Designing an antibody for a DnaJ-like chaperone surface

The site on this DnaJ-like chaperone protein from Gammaproteobacteria poses a problem of mixed chemistry. Its helices set acidic and basic side chains beside small hydrophobic patches, while a loop offers exposed backbone. A binder has to cover the nonpolar parts without leaving the charges and hydrogen-bonding groups stranded.

Target: MDQLEAMLRGAYAGQAGGTSNYSTSQQIDDAYKVLGVSSEASDQEIKRAYRKLMSENHPDKLAGRGMPESMRDMAEERTREISHAYDVIKEARSKGH

Starting antibody Fv: VH: QVQLKQSGPGLVAPSQSLSITCTVSGFSLTDYSVSWVRQPPGKGLEWLGVIYFLGTTNYNSALKSRLTISKDNSKSQVFLKMNSLQSEDTARYYCASSRSIPHALAYWGQGTSVTVSA VL: DVLMTQSPLSLPVSLGDQASISCRSSQSLLGFFLGERLEWYLQKPGQSPKLLIYKASNRASGVPNRFSGSGSGTDFTLKISRVEAEDLGVYYCFQSASSPETFGGGTKLEIK

Modelled complex:
């Protein structure tokens, strides 16, 4: 079973109805754009980008600043997106994508 | 207050190299990506490449062997270098920036007109 | 590469008319994380391009509400509800869903 394809398929089943005509290579490119890194970046460069974005958007960091709960909720959603994109990239690279 | 200001030569001999500097202000290159786009006279826009906030790059595959995008964060400068210019490379060259997420090109330089004379 | 096809190539209008510009892509622009990776730019004569719409339907800062974007997947539309003289120029759609990023060929909005 293609675990990358299953990962993307599972995410869609929970989001928008799961029957969309998505390209796996396009979803991998989308994940790189979430992290703001080149698809040719090293694993170390990707990890640095991931850490930077997670640090900037971590909801616990924003909660300590007295920010509105709606802004903290958006930060939680963004950190989940960043984390999912990182997982997609790691899986893609383990399969040679 | 965001500005991208471009400099570089306007006339280039065939087979020579193009170098354009994009100097940015109002944001940090550690938080924004910068793309390069060109437009031949009377024609449409062509994406050339991007340098992301941590310095990784992507290039237009048709031009990749001739393009280098680099930057100096401390000087707020992004550099485009293109080698082996030919008359088909005559165009106006733009730098444009986007926040790291999303990647819409929200801010554009004034453009640098480059003519490659035969 | 993703091919972006705009129609019409030239759109003559009278001021106050509604205008509609189509953009089609050779593959879906829907990203799981970032939504529709489709932007619209306007280039007025002698000026740099200006972002109008991002993620297919979101107006950029300072863009009048007479501009609206719609569509999904491979079929996108930019509408101008009431054309003004400042709206004249060339409109480009742009995809950032797949590298290399690509522009449409442009649609010139001009006075009849």
């Amino acid at each position: 079973m293609d675990q990358l394809e299953a990962m993307l398929r599972g995410a869609y089943a929970g989001q928008a109805g799961g029957t969309s005509n998505y390209s796996t290579s396009q979803q991998i490119d989308d994940a790189y754009k979430v992290l703001g890194v080149s698809s040719e970046a090293s694993d170390q460069e990707i990890k640095r980008a991931y850490r930077k974005l997670m640090s900037e958007n971590h909801p616990d960091k924003l909660a300590g600043r007295g920010m509105p709960e709606s802004m903290r909720d958006m930060a939680e959603e963004r950190t989940r997106e960043i984390s999912h994109a990182y997982d997609v990239i790691k899986e893609a690279r383990s399969k040679g994508h | 207050q965001v500005q991208l200001k471009q400099s570089g030569p306007g006339l280039v001999a065939p087979s020579q190299s193009l170098s354009i500097t994009c100097t940015v202000s109002g944001f940090s290159l550690t938080d924004y990506s910068v793309s390069w786009v060109r437009q031949p006279p009377g024609k449409g826009l062509e994406w050339l490449g991007v340098i992301y906030f941590l310095g990784t790059t992507n290039y237009n595959s048709a031009l990749k062997s001739r393009l280098t995008i680099s930057k100096d964060n401390s000087k707020s400068q992004v550099f485009l270098k293109m080698n082996s210019l030919q008359s088909e490379d005559t165009a106006r060259y733009y730098c444009a920036s986007s926040r790291s997420i999303p990647h819409a090109l929200a801010y554009w330089g004034q453009g640098t007109s480059v003519t490659v004379s035969a | 590469d993703v091919l972006m096809t705009q129609s019409p190539l030239s759109l003559p209008v009278s001021l106050g008319d509604q205008a509609s510009i189509s953009c089609r892509s050779s593959q879906s622009l829907l990203g799981f994380f970032l939504g529709e990776r489709l932007e619209w730019y306007l280039q007025k004569p002698g000026q740099s391009p200006k972002l109008l719409i991002y993620k297919a339907s979101n107006r950029a800062s300072g863009v009048p509400n007479r501009f609206s974007g719609s569509g999904s997947g491979t079929d996108f539309t930019l509408k101008i509800s009431r054309v003004e003289a400042e709206d004249l120029g060339v409109y480009y759609c742009f995809q950032s869903a797949s590298s290399p990023e690509t522009f449409g060929g442009g649609t010139k909005l001009e006075i009849k």

All structures and outcomes here are computational predictions from a structural model, plausible but never measured. Numbering runs sequentially along each chain. Antibody residues carry VH or VL, and unprefixed residues belong to the target. Each variant is compared with the parent, the best design so far.

Variant 1. VH D31S with VH N58S ranks about level with the parent. Removing the aspartate gives up a salt bridge to K52 but also relieves a like-charge approach to E56, and these effects may cancel. VH S58 keeps the hydrogen bond to S38, with less packing. Neither substitution is kept.

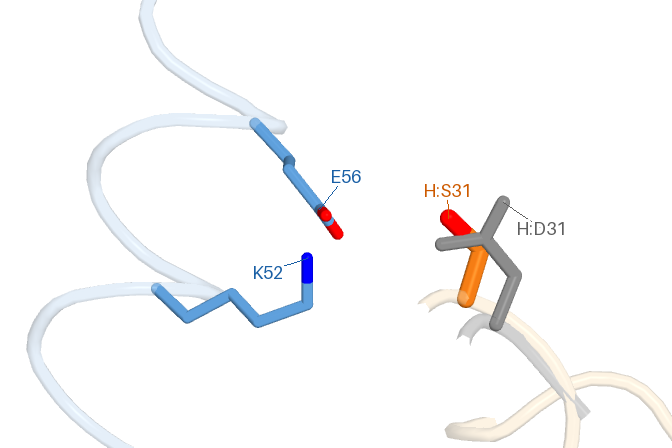
VH D31S near K52 and E56, with the old side chain gray, the new one orange and target residues blue. The close-ups each come from a single predicted structure, whose polar contacts are dashed; the description keeps to bonds found in a majority of the models.

Variant 2. With VH F53K and VL L34A, the modelled interface deteriorates sharply. In the parent, VH F53 lies against L35, G36, A49, K52 and L53, while VL L34 covers D30, K33 and V34. Putting a charge in one patch and trimming the other plausibly weakens both, and no reliable pose emerges.

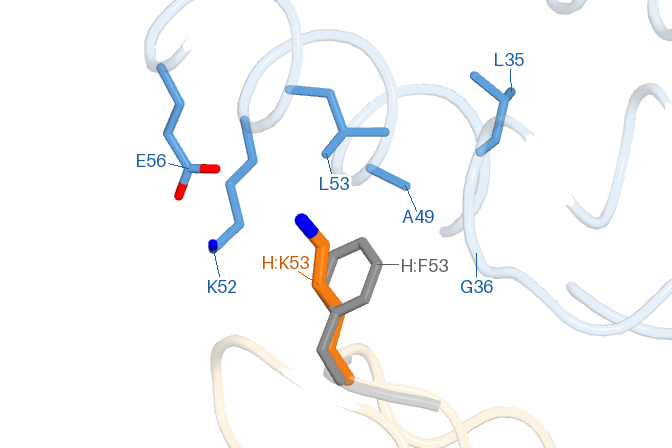
VH F53K overlaid on the parent's pose, among L35, A49, K52 and L53.

Variant 3. VH L54F plus VL A97G ranks far lower. VH L54 rests on R48 and A49, where a ring may fit poorly. VL A97 only grazes the target, though glycine could loosen its loop. The model cannot place this variant with confidence.

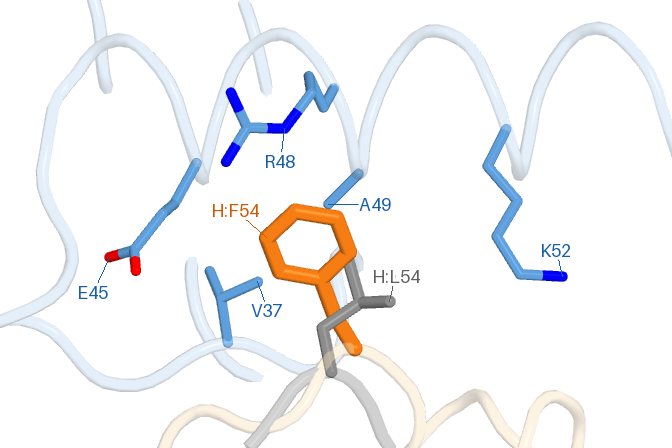
VH L54F beside R48 and A49.

Variant 4. VH T56I and VL F33Y leave the score essentially unchanged. The pose, however, is different. VH position 56 leaves S38, A41 and E45 for the patch around V34, H84 and A85 that VL F33 occupied, while VL Y33 moves to H58, P59, E76 and T79. A similar rank can thus hide another binding mode. The parent stays.

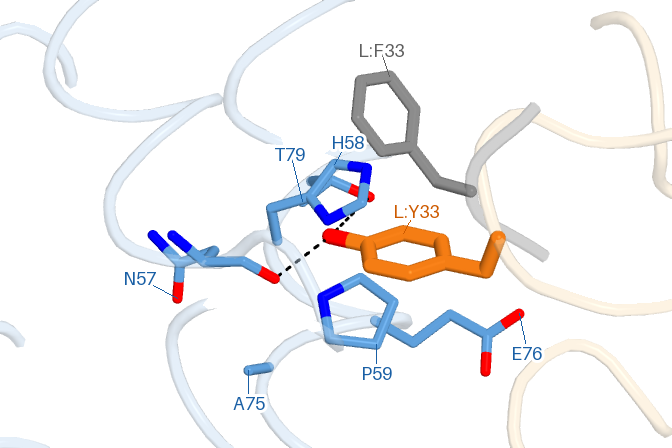
VL F33Y near H58, P59, E76 and T79, with the parent laid onto the variant's pose.

Variant 5. VH T30G with VH N58K is predicted to impair binding severely. VH T30 bonds to K52 through its backbone, which glycine retains but makes more flexible. Lysine may be too long to replace the hydrogen bond from VH N58 to S38. No dependable pose is available to check either idea.

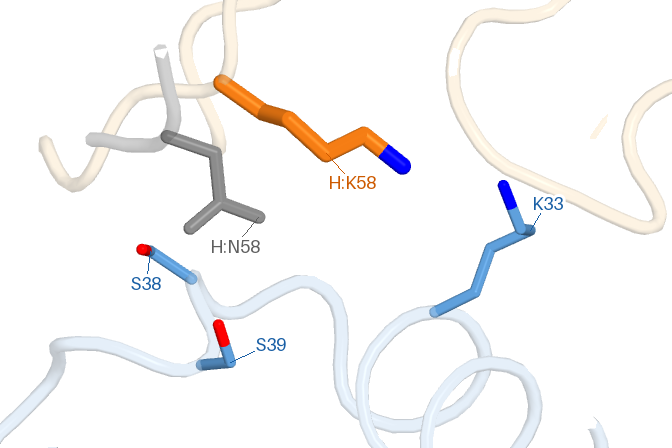
VH N58K near S38 and S39.

Variant 6. The pair VL Q27T and VL G31Y is far inferior by the score. Both original residues hardly meet the target, so lost contacts do not explain why placement becomes uncertain. The glycine may permit a loop shape that tyrosine disfavors.

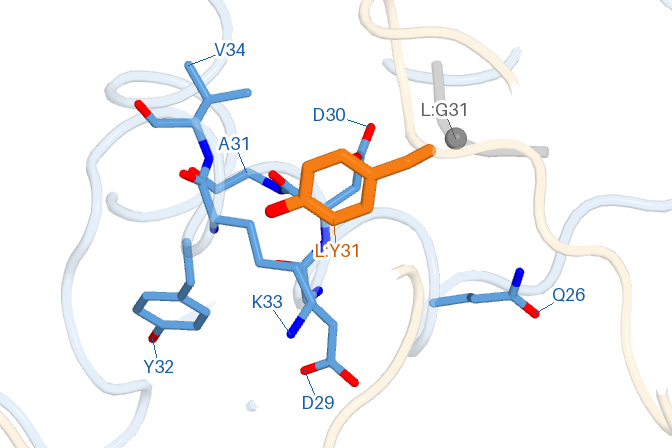
VL G31Y overlaid on the parent's pose, near Q26, D29 and D30.

Variant 7. Predicted affinity is much lower for VH L54F with VL F32W. VL F32 packs against A11, Y12 and Q15 while its backbone bonds to Y12, Q27 and D30. Tryptophan could crowd that network, but the recurring VH substitution is equally suspect, and the pose is unresolved.

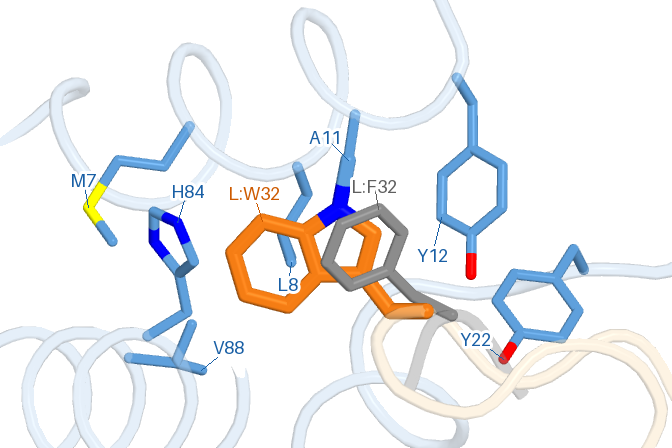
VL F32W near L8, A11 and Y12.

Variant 8. Combining VH F53M, VH N58S and VL S99R ranks far below the parent. Methionine lacks the flat ring that covers A49 and L53, and arginine brings positive charge to a position skirting D29 and K33. Either might explain the lack of a credible pose, since VH N58S was tolerated in variant 1.

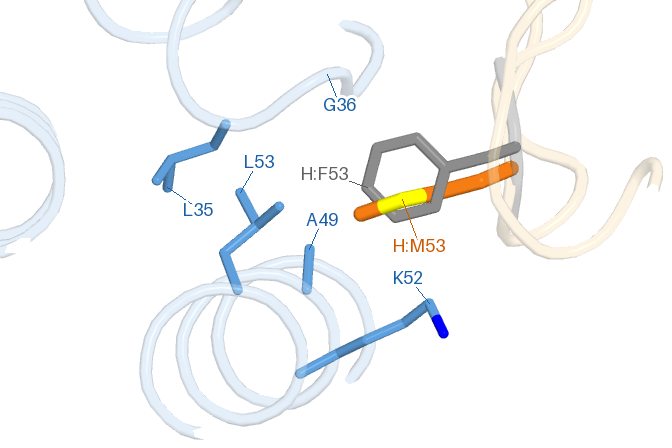
VH F53M among L35, A49, K52 and L53.

Variant 9. VH Y52H, VH L54F and VL F33M make the modelled interface deteriorate badly. Three packing residues change at once, including VH Y52 over G36, V37 and S38, and VL F33 against V34, H84 and A85. Without a trustworthy pose, the blame cannot be divided.

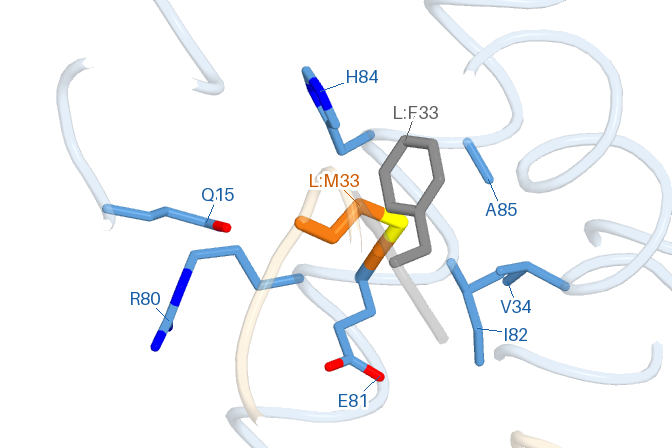
VL F33M near V34, H84 and A85.

Variant 10. VL F32Y, VL F33S and VL R37T together rank much lower. Serine cannot fill the hydrophobic space of VL F33, tyrosine adds a hydroxyl to the ring beside A11 and Y12, and threonine removes a positive charge on the fringe of D30. Any of these could underlie the uncertain placement.

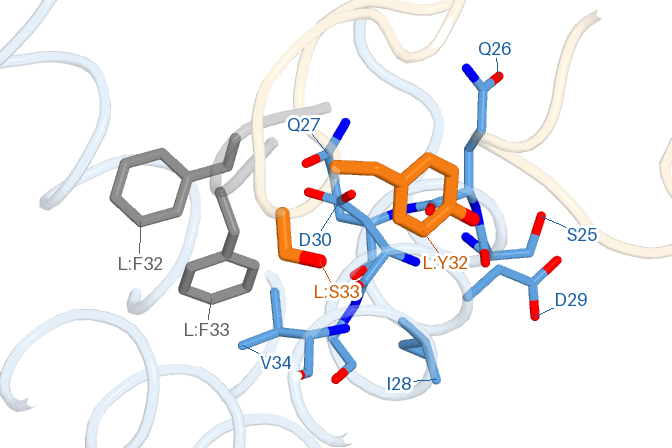
VL F33S and VL F32Y overlaid on the parent's pose, near Q27, D30 and V34.

Variant 11. For VH Y52M, VH L54R and VH H103N, predicted affinity falls steeply. The ring over G36 and V37 disappears, arginine would face the like-charged R48, and the histidine that bonds to the K33 backbone is replaced. No convincing complex forms in the model, so these remain candidate causes.

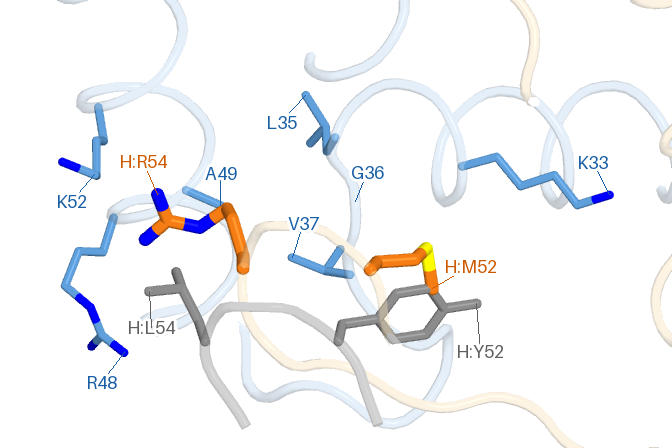
VH L54R and VH Y52M near G36, V37, R48 and A49.

Variant 12. VH F53T paired with VL G31Y is greatly inferior by the score. Threonine is probably too short to span L35, A49 and L53, but VL G31Y also featured in variant 6 and may contribute. Again the pose is unreliable.

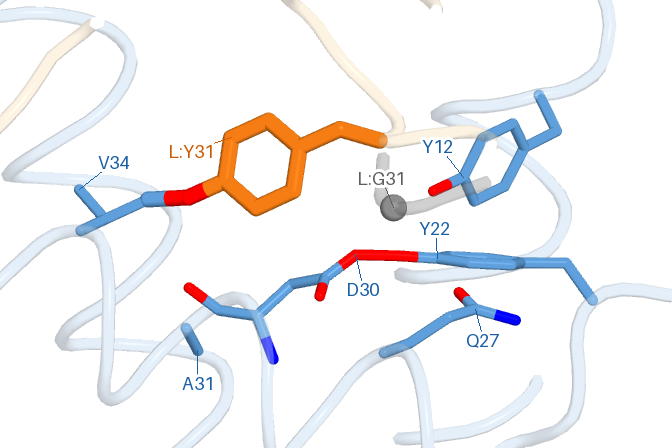
VL G31Y near Y12, Q27 and D30.

Variant 13. VH T56Q and VH N58G are predicted to impair binding heavily. Both parent side chains hydrogen-bond to S38, and VH T56 also packs on A41 and E45. Lengthening one and deleting the other may undo this grip, leaving no well-defined pose.

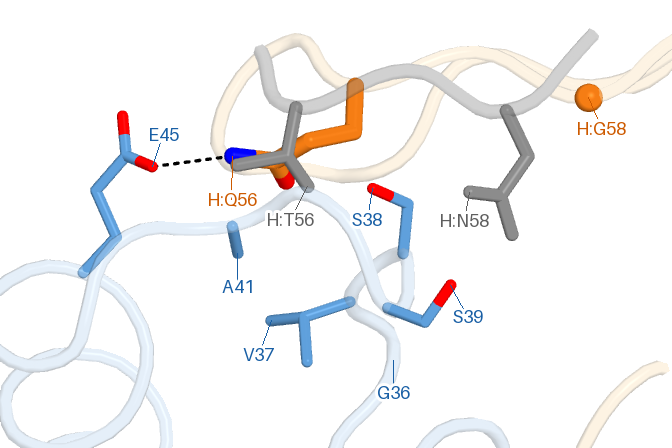
VH T56Q and VH N58G around S38, A41 and E45.

Variant 14. With VL L30A and VL E101Y, the design ranks far lower. Alanine would offer Y22 less packing than leucine does, and tyrosine cannot reproduce the glutamate's salt bridge to K33. Both losses are plausible causes, though the model settles on no firm pose.

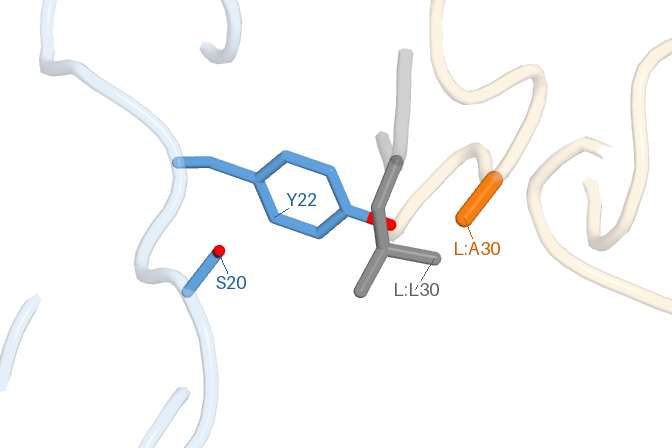
VL L30A near S20 and Y22.

Variant 15. VH Y52R plus VL S99P brings a large deterioration in the modelled interface. A flexible cation replaces the ring lying along G36, V37 and S38. VL S99 makes little contact, but proline could reshape its loop. The resulting placement is too doubtful to interpret.

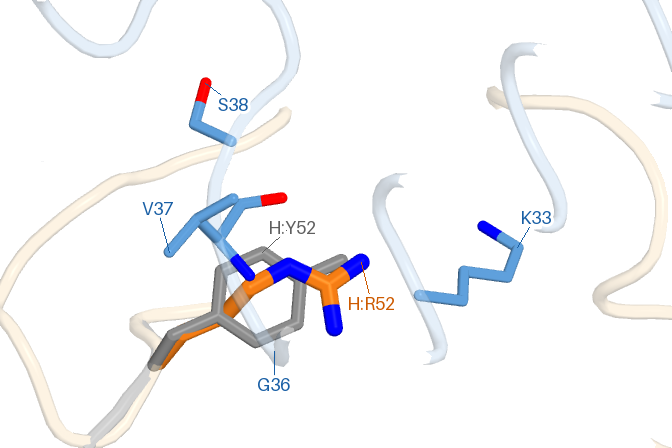
VH Y52R overlaid on the parent's pose, near K33, G36, V37 and S38.

Variant 16. VH T57A, VH I101Y and VL F32L are predicted to improve binding. VH A57 keeps the backbone bond to S38, which needs no particular side chain. VH Y101 still packs on V34 and R78, trading contact with L53 for a hydrogen bond to E81. The smaller VL L32 packs on Y12 and Q27 and retains backbone bonds to Q27 and D30, though not to Y12. No single substitution can be credited, and all three pass into the new parent.

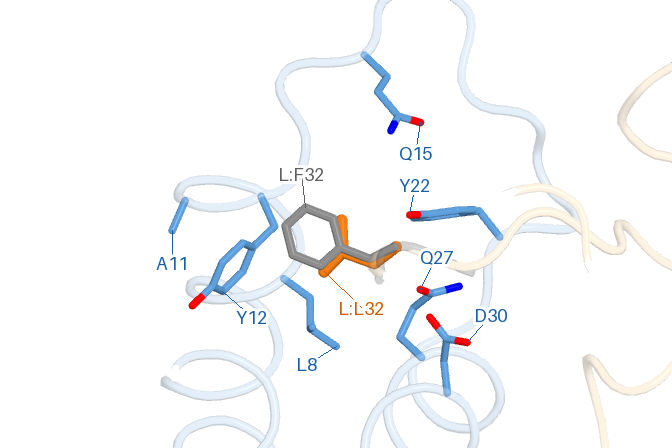
VL F32L near A11, Y12, Q27 and D30.

Variant 17. Adding VH N58S and VH H103N ranks higher still. In this parent VH N58 has drifted to the edge of contact, and serine restores a hydrogen bond to S38. VH N103 packs on K33 but loses the bond to its backbone, and VH Y101 lets go of V34, R78 and E81. The restored bond may help, but the contacts do not fully explain the gain. Both substitutions carry forward.

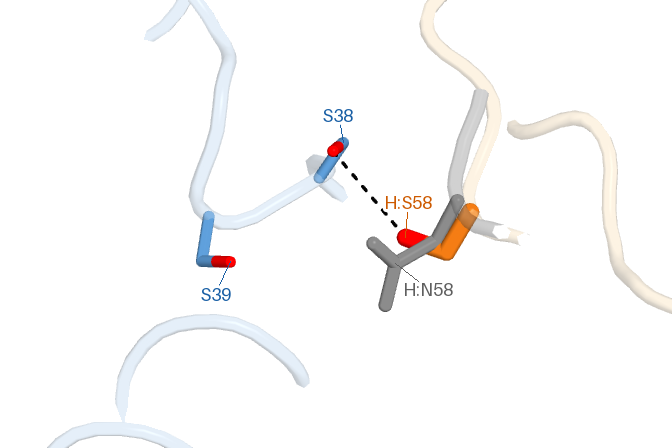
VH N58S beside S38 and S39.

Variant 18. VH N103D with VL L32V is superior to the parent by the score. Aspartate, similar in shape to asparagine, keeps the packing on K33 and adds a salt bridge. VL V32 gives up L8 but still meets A11, Y12 and Q27, and adds a backbone bond to Q15. Elsewhere, VL L30 gains packing on Y12 and VL S96 loses its backbone bond to K33. Better charge pairing and a closer loop fit may both contribute, and both substitutions stay.

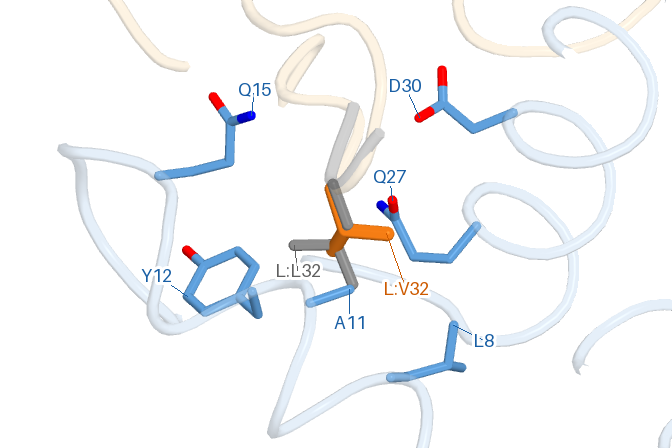
VL L32V near A11, Y12, Q15, Q27 and D30.

Variant 18 is the best design overall, ranking far above the start with a confidently modelled interface. It differs from the start by VH T57A, VH N58S, VH I101Y, VH H103D and VL F32V.

Final antibody Fv: VH: QVQLKQSGPGLVAPSQSLSITCTVSGFSLTDYSVSWVRQPPGKGLEWLGVIYFLGTASYNSALKSRLTISKDNSKSQVFLKMNSLQSEDTARYYCASSRSYPDALAYWGQGTSVTVSA VL: DVLMTQSPLSLPVSLGDQASISCRSSQSLLGVFLGERLEWYLQKPGQSPKLLIYKASNRASGVPNRFSGSGSGTDFTLKISRVEAEDLGVYYCFQSASSPETFGGGTKLEIK

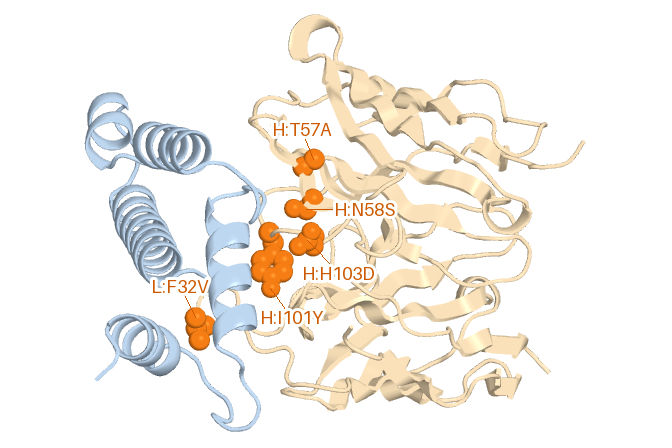
The final complex, with the target pale blue, the binder pale orange and side chains that differ from the start as orange spheres.

The predictions favor a binder that holds two hydrophobic regions and satisfies the polar groups around them. On one side, the aromatic VH Y52 and VH F53, with VH L54, cover G36, V37, A49 and L53. On the other, VL F33 and VL L34 cover V34, with the ring reaching H84, A85 and V88. A compact aliphatic residue at VL 32 suits A11 and Y12, while that loop's backbone bonds to Q27 and D30.

Among the polar groups, K33 is well served by carboxylates at VH 103 and VL 101, and S38 by small hydroxyl residues at VH 56 and VH 58. Salt bridges from VH D31 to K52, VH K64 to E40 and VL R37 to D30 complete the pattern.

The model's results argue against replacing the rings at VH 52 and VH 53, shrinking VL F33 or VL L34, and adding bulk at VH 54, VL 31 or VL 32. Because these substitutions always came with others, each warning is provisional.